# Antibody mutations against a TNase-like domain

The antibody Fv studied here covers a helix, the loop leading into it and the edge of a nearby sheet on a TNase-like domain-containing protein from candidate phyla bacteria. Every structure and every effect on binding comes from a computational prediction, and none has been measured.

Target sequence: MSPFIVSAVSEVDAFRVMYGWKMGSRSGAFIRLANYHGPRKGNPGYEKAVKMLTALVLGKRIHVGKVVKVKGKDLVAEIFVNGRNLNEYLN

Starting design: VH: QVQLLESGGKLVKPGGSLRLSCAASGFTFDDYAMIWIRQAPGKGLEWISYINYSGSTTIYADSLMGRFTISRDNAKNSLYLQMNSLRTEDTAVYYCARSLGGGDGLITAEDLNGHWGQGTLVTVSS VL: DIVMTQSPLSLPVTPGEPASISCRSSQSLLFNNRFNLLEWYLQKPGQSPQLLIYLASNRASGVPDRFSGSGSGTDFTLKISRVEAEDAGVYYCMQDRTYTYTFGGGTKVEIK

Modelled complex:
Amino acid sequence: MSPFIVSAVSEVDAFRVMYGWKMGSRSGAFIRLANYHGPRKGNPGYEKAVKMLTALVLGKRIHVGKVVKVKGKDLVAEIFVNGRNLNEYLN
Amino acid sequence: QVQLLESGGKLVKPGGSLRLSCAASGFTFDDYAMIWIRQAPGKGLEWISYINYSGSTTIYADSLMGRFTISRDNAKNSLYLQMNSLRTEDTAVYYCARSLGGGDGLITAEDLNGHWGQGTLVTVSS
Amino acid sequence: DIVMTQSPLSLPVTPGEPASISCRSSQSLLFNNRFNLLEWYLQKPGQSPQLLIYLASNRASGVPDRFSGSGSGTDFTLKISRVEAEDAGVYYCMQDRTYTYTFGGGTKVEIK
């Protein structure tokens, strides 16, 4: 799948991509990280997790691996940065 | 755009109490954790306290020895610091700040810069 | 608490020359063998502090590329490749490895 450039982080597990994504007739602006188990909003460590995720992806190219589902306008998928699964950095 | 304005700083005698306020505007206040930081005259920065977006989690610097309480009123876009048993060592400019990384909202590179108020001076003296 | 020690305490610099500021922590700031939870702030005269660097090496938005952060574990460095007049102020490192955040004592950069 073509690389996407991340333009914003939404929550600890969702990313706005600069030109959106399209898969068949479905499209959206956000890609959500599958299988993320980091802290939830309101818990200690949430803001640090957002900071770390932002440092990894903001303004960078990401590649979508296995698509798990489309949830509303979100593409839920495995995400790779620099050839490594993003979950390997966060867990 | 983002503005944080502290108020309530004044001269207080040792042993006294004081409540500081921080009025927030230009952003969705209840999406963000908030912190208090102080700076004694001519000294460095000292973090004091943290409160999460809902107010359900609070954390304090050990140096406060339970004398300070952070709280928030999301309906009024306001953050508070209740200070009790004040000591001369508490003399400082008190800043409120929006935490890095933000809350539920969309986070861009500019949101990581942090946003601090301009400070309010608390003087503890006889 | 994690103690943060900065050096030097005062750093007079001629405009156009480089500057280097050291920060040492009493405990490792490395998280998940990947992230050093250290930030650098600048407090210009009469202003509240502003973020320069987060996670040891990432420039905050709008920060000129003459600022760079490096280091890992317990030893960290902020460098200014060519100091400008507007860089005067007090520089602080801060750890957020724990929720009892602590700042270094500050380094005052003065333009000669």

H: and L: mark the binder's heavy and light chains, and residues without a prefix belong to the target. Numbering is sequential along each chain. Each step mutates the reference, the best design so far, and is compared with it.

## Step 1

H:T57I in CDR-H2 replaces a threonine that grazes G42 and P44. H:L112M in CDR-H3 and L:F31Y in CDR-L1 change residues resting on T54 and M52, respectively.

Predicted binding is improved, and this design becomes the reference. H:I57 packs against P44, the other two keep their partners, and L:Y99 loses a hydrogen bond to the G45 backbone. Isoleucine plausibly suits the nonpolar proline ring better than threonine, but no mutation is tested alone.

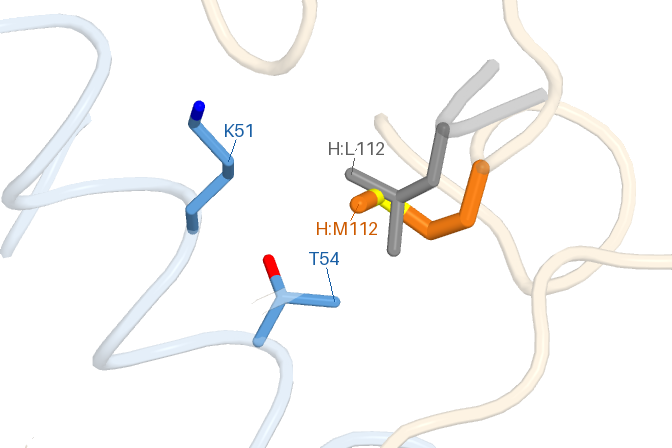
H:L112M beside K51 and T54, with the old side chain gray, the new one orange and target residues blue. Throughout, dashed lines are the polar contacts of just the one model drawn; the text counts only contacts that most of the models share.

## Step 2

H:D31G removes a CDR-H1 aspartate that holds K41 by a salt bridge and a backbone hydrogen bond.

Predicted binding is essentially unchanged, so the reference stays. The salt bridge goes, as does the packing of H:D104 on K41, but glycine keeps the backbone bond and H:G103 adds another to K41. This charge pair seems dispensable.

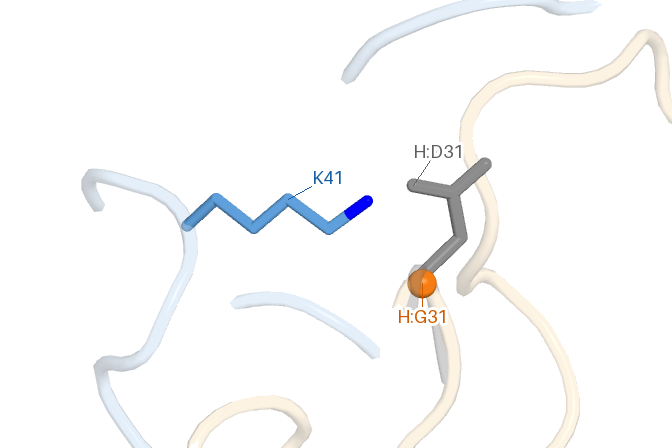
H:D31G next to K41.

## Step 3

H:I57F enlarges the residue on P44. H:D104N neutralizes a CDR-H3 aspartate that pairs with K41 but also lies near the like-charged E11.

The pair is predicted to weaken binding and is dropped. The model cannot place the complex reliably, leaving the new contacts unknown. Either a crowded phenyl ring or the lost charge could be responsible.

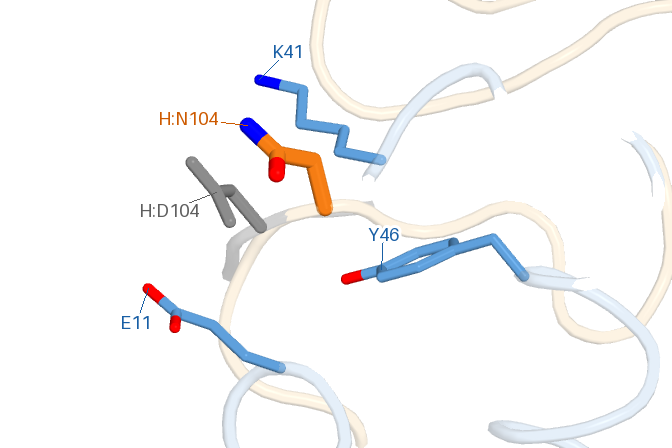
H:D104N with E11, K41 and Y46.

## Step 4

H:G103Y adds a ring where CDR-H3 only brushes K41 and Y46, while H:M112N makes the residue against T54 shorter and polar.

Predicted affinity is much lower, and no dependable binding mode emerges. The loop may need glycine's flexibility, or position 112 may need a nonpolar side chain such as the leucine or methionine it has carried.

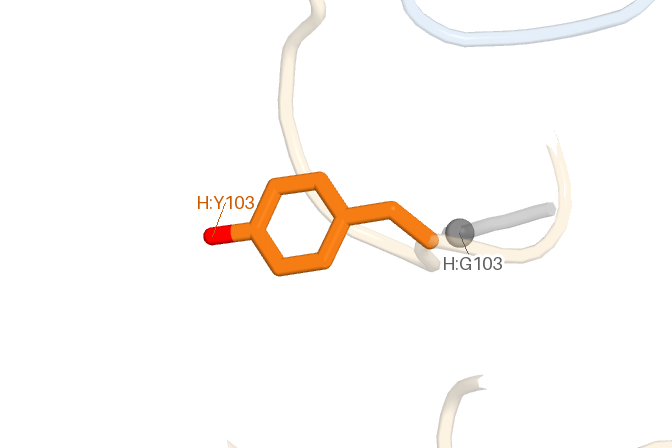
H:G103Y, with no target residue close enough to draw.

## Step 5

H:S99N alters a CDR-H3 serine at the fringe of E47. In CDR-L1, L:F35I replaces the ring lying on M52 and L56, and L:L37E charges a leucine that skims K48.

The calculation strongly disfavors this variant and leaves its placement uncertain. Less cover for the hydrophobic M52 and L56 patch is a plausible cause, though the other mutations may contribute.

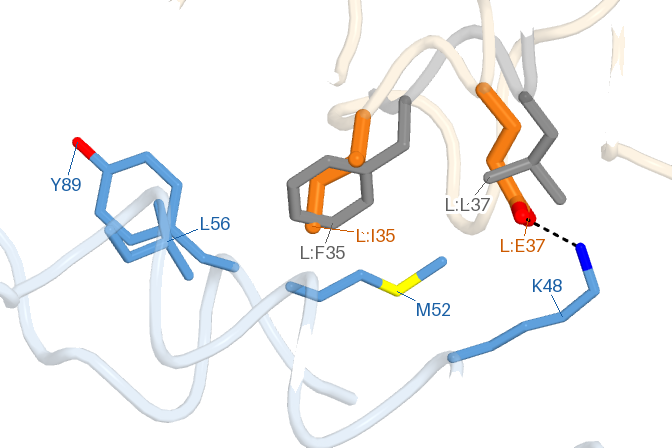
L:F35I and L:L37E with K48, M52, L56 and Y89.

## Step 6

H:Y53K replaces the CDR-H2 tyrosine lying over K41 and G42. L:Y99G strips the CDR-L3 side chain that rests against P44 and K48.

This design is expected to be a far weaker binder, with no trustworthy structure to inspect. A lysine near K41 could be repelled, and glycine could loosen CDR-L3.

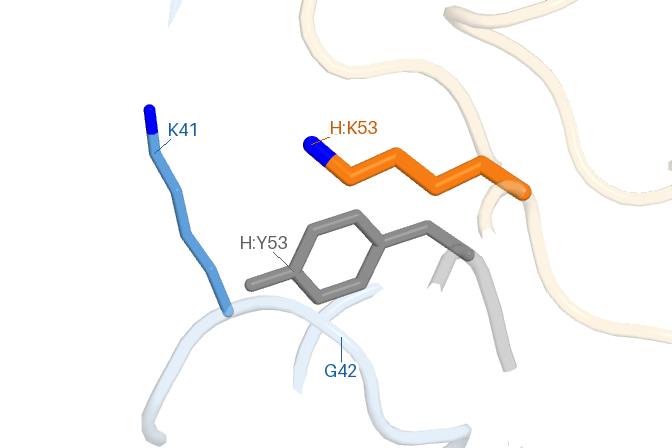
H:Y53K beside K41 and G42.

## Step 7

L:Y99D exchanges the same tyrosine, packed against P44 and K48, for a small acid.

The mutation is predicted to strengthen binding and enters the reference. L:D99 makes only glancing contact with P44 and K48, and H:D104 loses its packing and salt bridge with K41. These contacts do not explain the gain, although a negative charge near K48 may be favorable even without direct pairing.

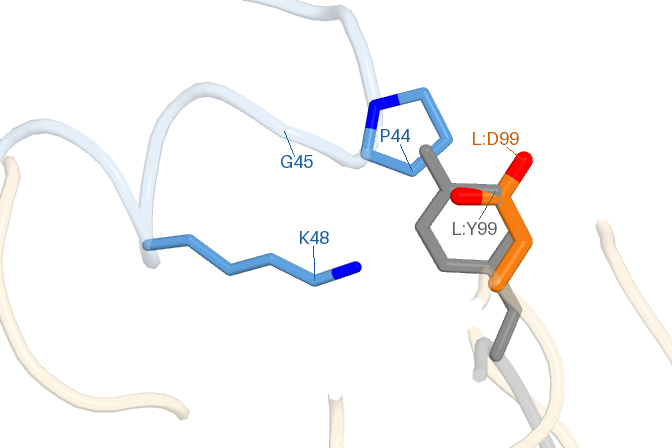
L:Y99D with P44, G45 and K48.

## Step 8

H:L106A trims the CDR-H3 leucine that sits on A8, S10 and F30 in the sheet. L:N32D changes a CDR-L1 asparagine hydrogen-bonded to the Y89 backbone.

Predicted binding is sharply reduced, and the modelled arrangement is unreliable. Alanine probably leaves the sheet patch poorly covered, and aspartate lacks the amide that can donate a bond to a backbone carbonyl. Either loss might suffice.

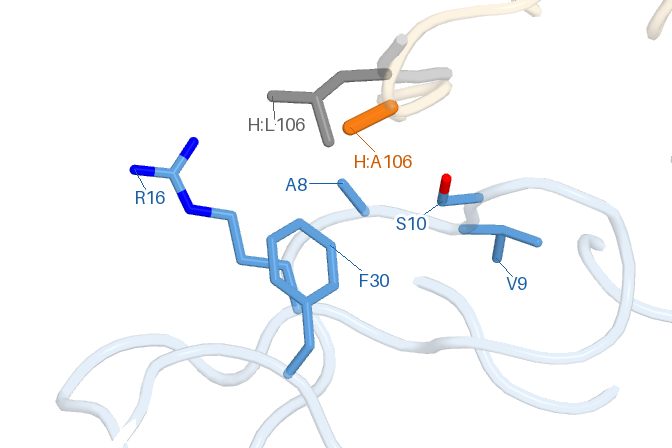
H:L106A with A8, V9, S10, R16 and F30.

## Step 9

H:I59D puts an acid at a CDR-H2 position that skims P44, and H:G102F adds bulk where CDR-H3 brushes K41 and Y46. L:Y54W enlarges a framework tyrosine lying against K51.

Together they are predicted to weaken binding greatly, and the model finds no convincing complex. Crowding by the larger rings is one possible reason, and a charge beside the proline is another.

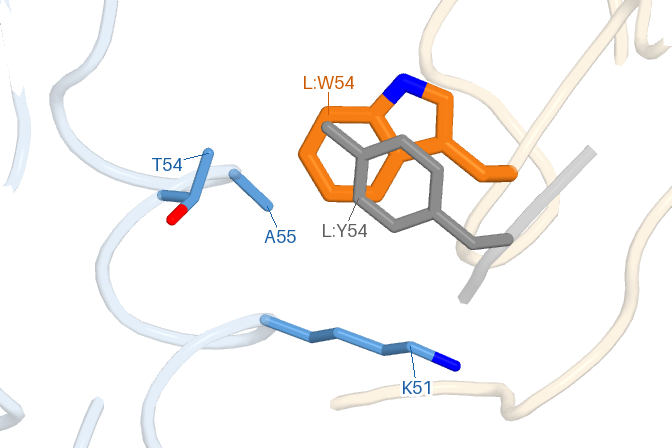
L:Y54W with K51, T54 and A55.

## Step 10

H:S99W places a large ring at the serine near E47. L:D96K reverses the charge of a CDR-L3 aspartate that forms a salt bridge with K51 and a backbone hydrogen bond to K48.

Predicted affinity is far lower, with no well-defined binding mode. A lysine facing K48 and K51 would likely turn attraction into repulsion, though the tryptophan may also fail to fit.

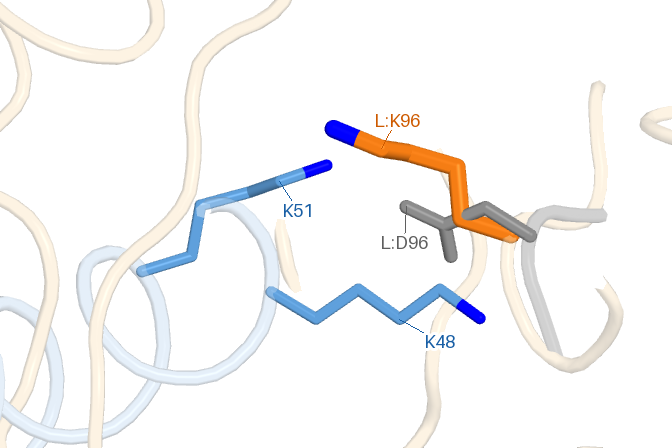
L:D96K with K48 and K51, the variant overlaid on the reference's pose.

## Step 11

H:G101Y gives a side chain to a CDR-H3 glycine in faint contact with V50.

The variant is expected to be a much weaker binder. The tyrosine only grazes E47 and V50. H:L100 gains contact with E47, and H:D104 pairs with K41 again while approaching E11, but H:D31 releases K41 and H:N52 stops packing on G42. The ring appears to shift the heavy chain while adding little packing itself.

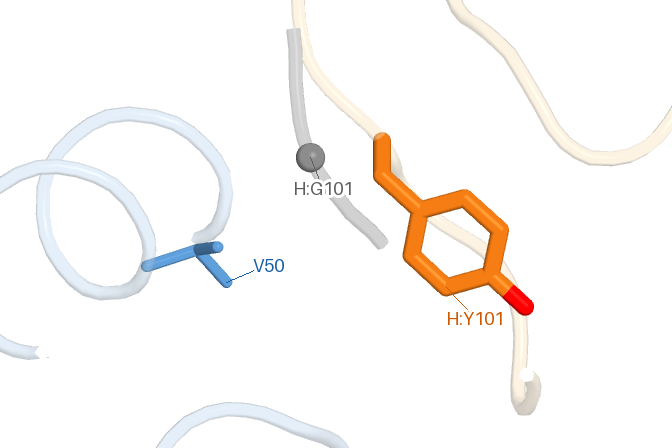
H:G101Y near V50.

## Step 12

H:L100F changes a CDR-H3 leucine resting on K51. L:D96E lengthens the acid that engages K48 and K51.

The calculation favors this pair, and both mutations are carried forward. H:F100 spreads over V50, K51 and T54. L:E96 keeps the salt bridge and backbone bond and now packs against both lysines. L:D99 gains a salt bridge with K48, while L:Y54 reaches T54 and L:N58 reaches A55. A closer fit along the helix probably explains the gain, which cannot be divided between the mutations.

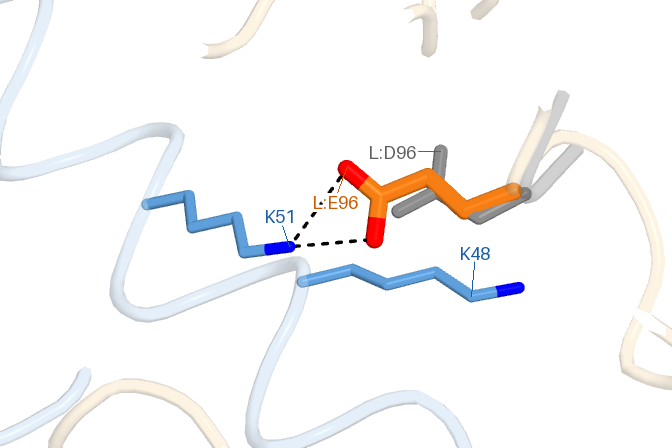
L:D96E with K48 and K51.

## Step 13

L:D99L replaces the aspartate now paired with K48 by a nonpolar residue of similar size.

Predicted binding is severely reduced, and the complex can no longer be placed with confidence. Losing the salt bridge probably matters, but an earlier reference tolerated uncharged tyrosine here. Leucine may fit poorly because it offers neither a charge nor tyrosine's polar-tipped ring.

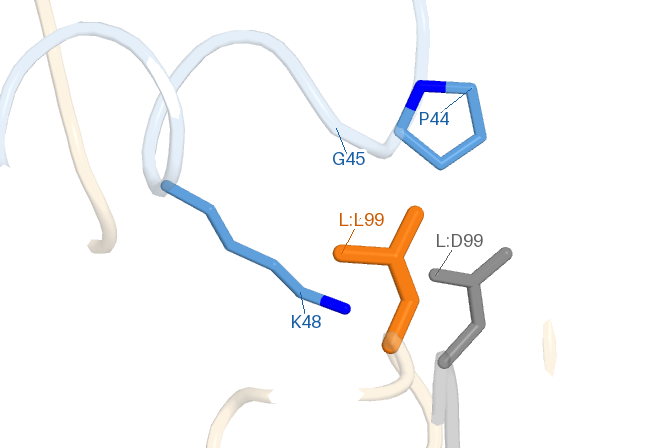
L:D99L with P44, G45 and K48, the variant overlaid on the reference's pose.

## Step 14

H:S99N again changes the serine near E47. L:E39Y replaces a CDR-L1 glutamate salt-bridged to K51, and L:N58F changes the CDR-L2 residue against A55.

This combination is heavily disfavored by the calculation. H:N99 hydrogen-bonds to K51, L:Y39 hardly reaches that lysine, and L:F58 stays on A55. L:L37 and L:D99 pick up packing, but heavy-chain contacts with K41, G42 and E47 are lost. The new hydrogen bond may be a poor substitute for the salt bridge.

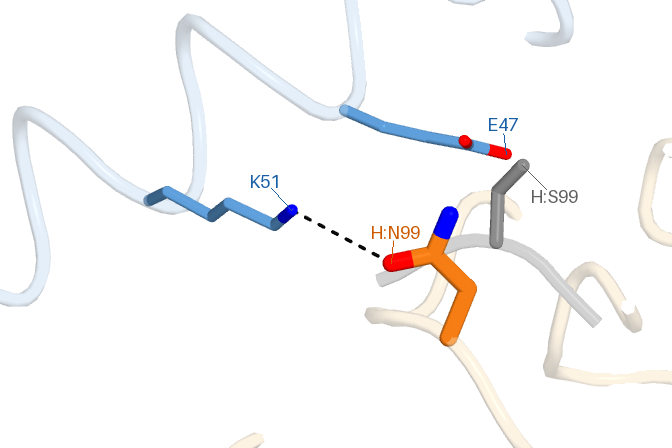
H:S99N with E47 and K51.

## Step 15

H:Y50K replaces a CDR-H2 tyrosine that packs against P44 and E47 and hydrogen-bonds to E47.

Predicted affinity is much lower. The lysine does form a salt bridge with E47, but the ring's packing disappears, along with the H:D31 backbone bond to K41 and the packing of H:I59 on P44 and H:I107 on V9. The site seems to need the ring's shape more than a complementary charge.

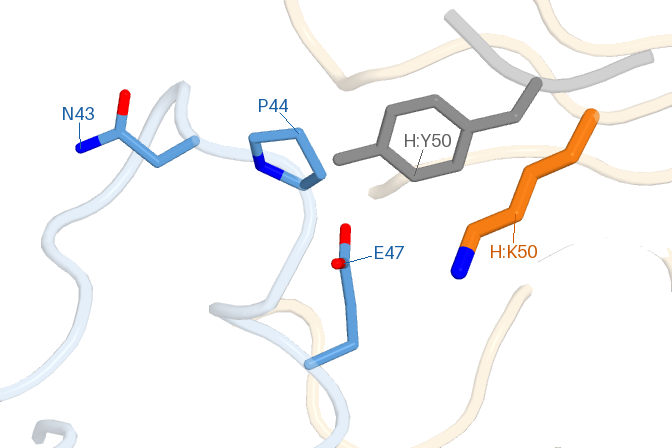
H:Y50K with N43, P44 and E47.

## Step 16

H:D30Y in CDR-H1 and H:D104G in CDR-H3 replace aspartates that have no stable target contact in the current reference.

Predicted binding is about the same, and neither is kept. H:Y30 brushes K41, and H:G104 brushes S10 and E11. A backbone bond to K41 now comes from H:G103 instead of H:D31. Both mutated positions appear peripheral.

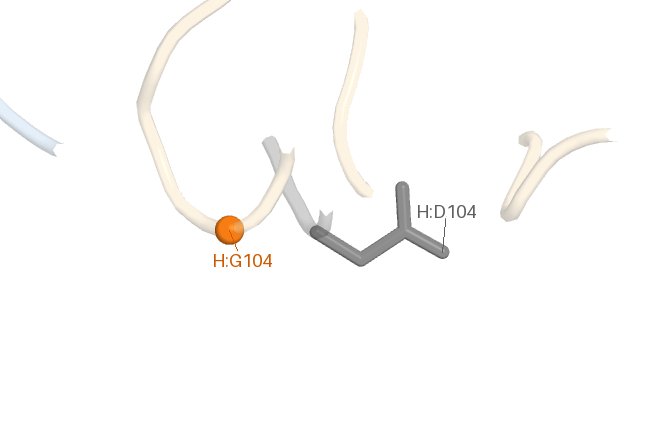
H:D104G, with no target residue within drawing range.

## Step 17

H:I107H changes the CDR-H3 residue that packs against V9 and bonds to it backbone to backbone. L:D99E lengthens the acid paired with K48.

The design is expected to be a weaker binder. Histidine keeps the V9 contacts and adds V50, while L:E99 lies on P44 and no longer pairs with K48. H:D31 loses its backbone bond to K41, H:I59 leaves P44 and L:Y54 leaves T54. The acid's reach may matter, though the histidine could share the blame.

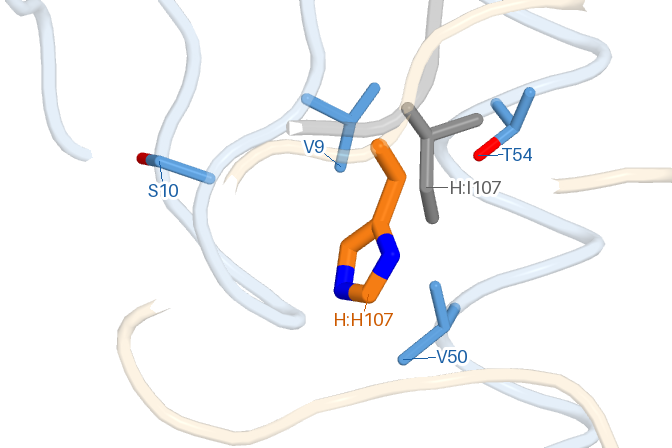
H:I107H with V9, S10, V50 and T54.

## Step 18

H:D30Y and H:D104G, at the aspartates without stable contacts, are joined by L:Y101D, which replaces a CDR-L3 tyrosine packed against K48.

Predicted affinity is effectively unchanged, so the reference stands. The heavy-chain substitutions again make only slight contact, and L:D101 finds no lasting partner. H:G103 gains backbone bonds to S10, K41 and Y46, while H:D31 loses its backbone bond to K41 and L:L37 leaves M52. Comparison with step 16 suggests that the L:Y101 ring is dispensable in this setting.

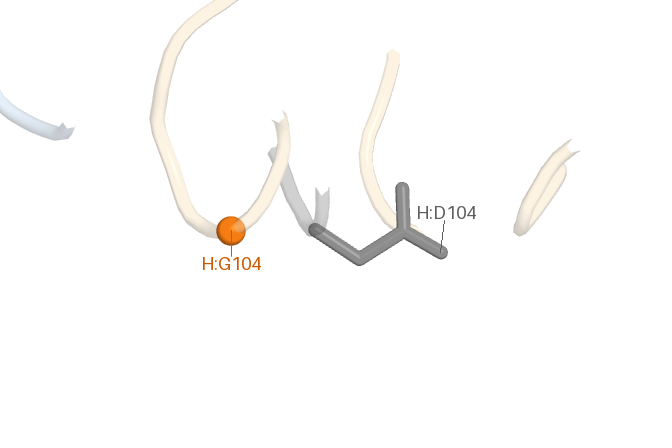
H:D104G in the step 18 variant, with no target residue near enough to show.

## The resulting design

The best design is the reference from step 12, carrying H:T57I, H:L100F, H:L112M, L:F31Y, L:D96E and L:Y99D. Its interface is modelled with confidence, and its predicted affinity is far higher than that of the starting design.

Final sequence: VH: QVQLLESGGKLVKPGGSLRLSCAASGFTFDDYAMIWIRQAPGKGLEWISYINYSGSITIYADSLMGRFTISRDNAKNSLYLQMNSLRTEDTAVYYCARSFGGGDGLITAEDMNGHWGQGTLVTVSS VL: DIVMTQSPLSLPVTPGEPASISCRSSQSLLYNNRFNLLEWYLQKPGQSPQLLIYLASNRASGVPDRFSGSGSGTDFTLKISRVEAEDAGVYYCMQERTDTYTFGGGTKVEIK

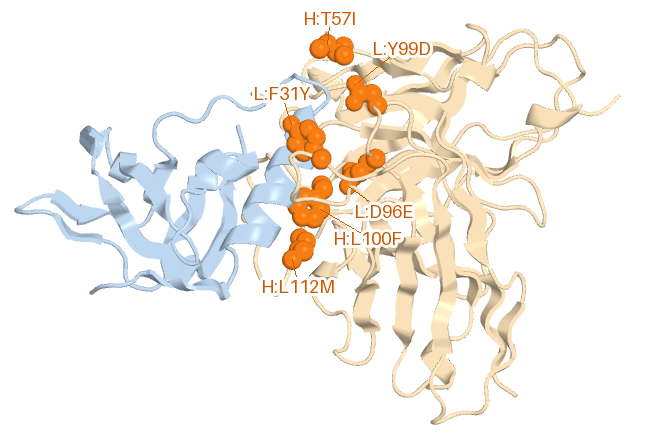
The whole final complex, with the target pale blue, the binder pale orange and side chains that differ from the start as orange spheres.

## What this target wants

The predictions favor acids facing the helix lysines: L:E39 and L:E96 for K51, and L:D99 for K48. Aspartate at L:99 is preferred to tyrosine and strongly preferred to leucine, each tested alone. The charge pair between H:D31 and K41 appears optional.

Around these charges, the favored design supplies aromatic and nonpolar packing. H:Y50 covers P44 and bonds to E47, with H:I57 also on P44 and H:Y53 over K41 and G42. H:F100 spans V50, K51 and T54, while L:Y31 and L:F35 cover M52. On the sheet, H:L106 lies against A8 and F30, and H:I107 pairs with the V9 backbone. Apart from H:Y50, the evidence for these residues comes from contacts and combined mutations.

The calculations argue most directly against lysine at H:50, leucine at L:99 and tyrosine at H:101. With less certainty, they also discourage rings at H:G102 and H:G103, smaller side chains at H:L106 and L:F35, and positive charge facing the target's lysines.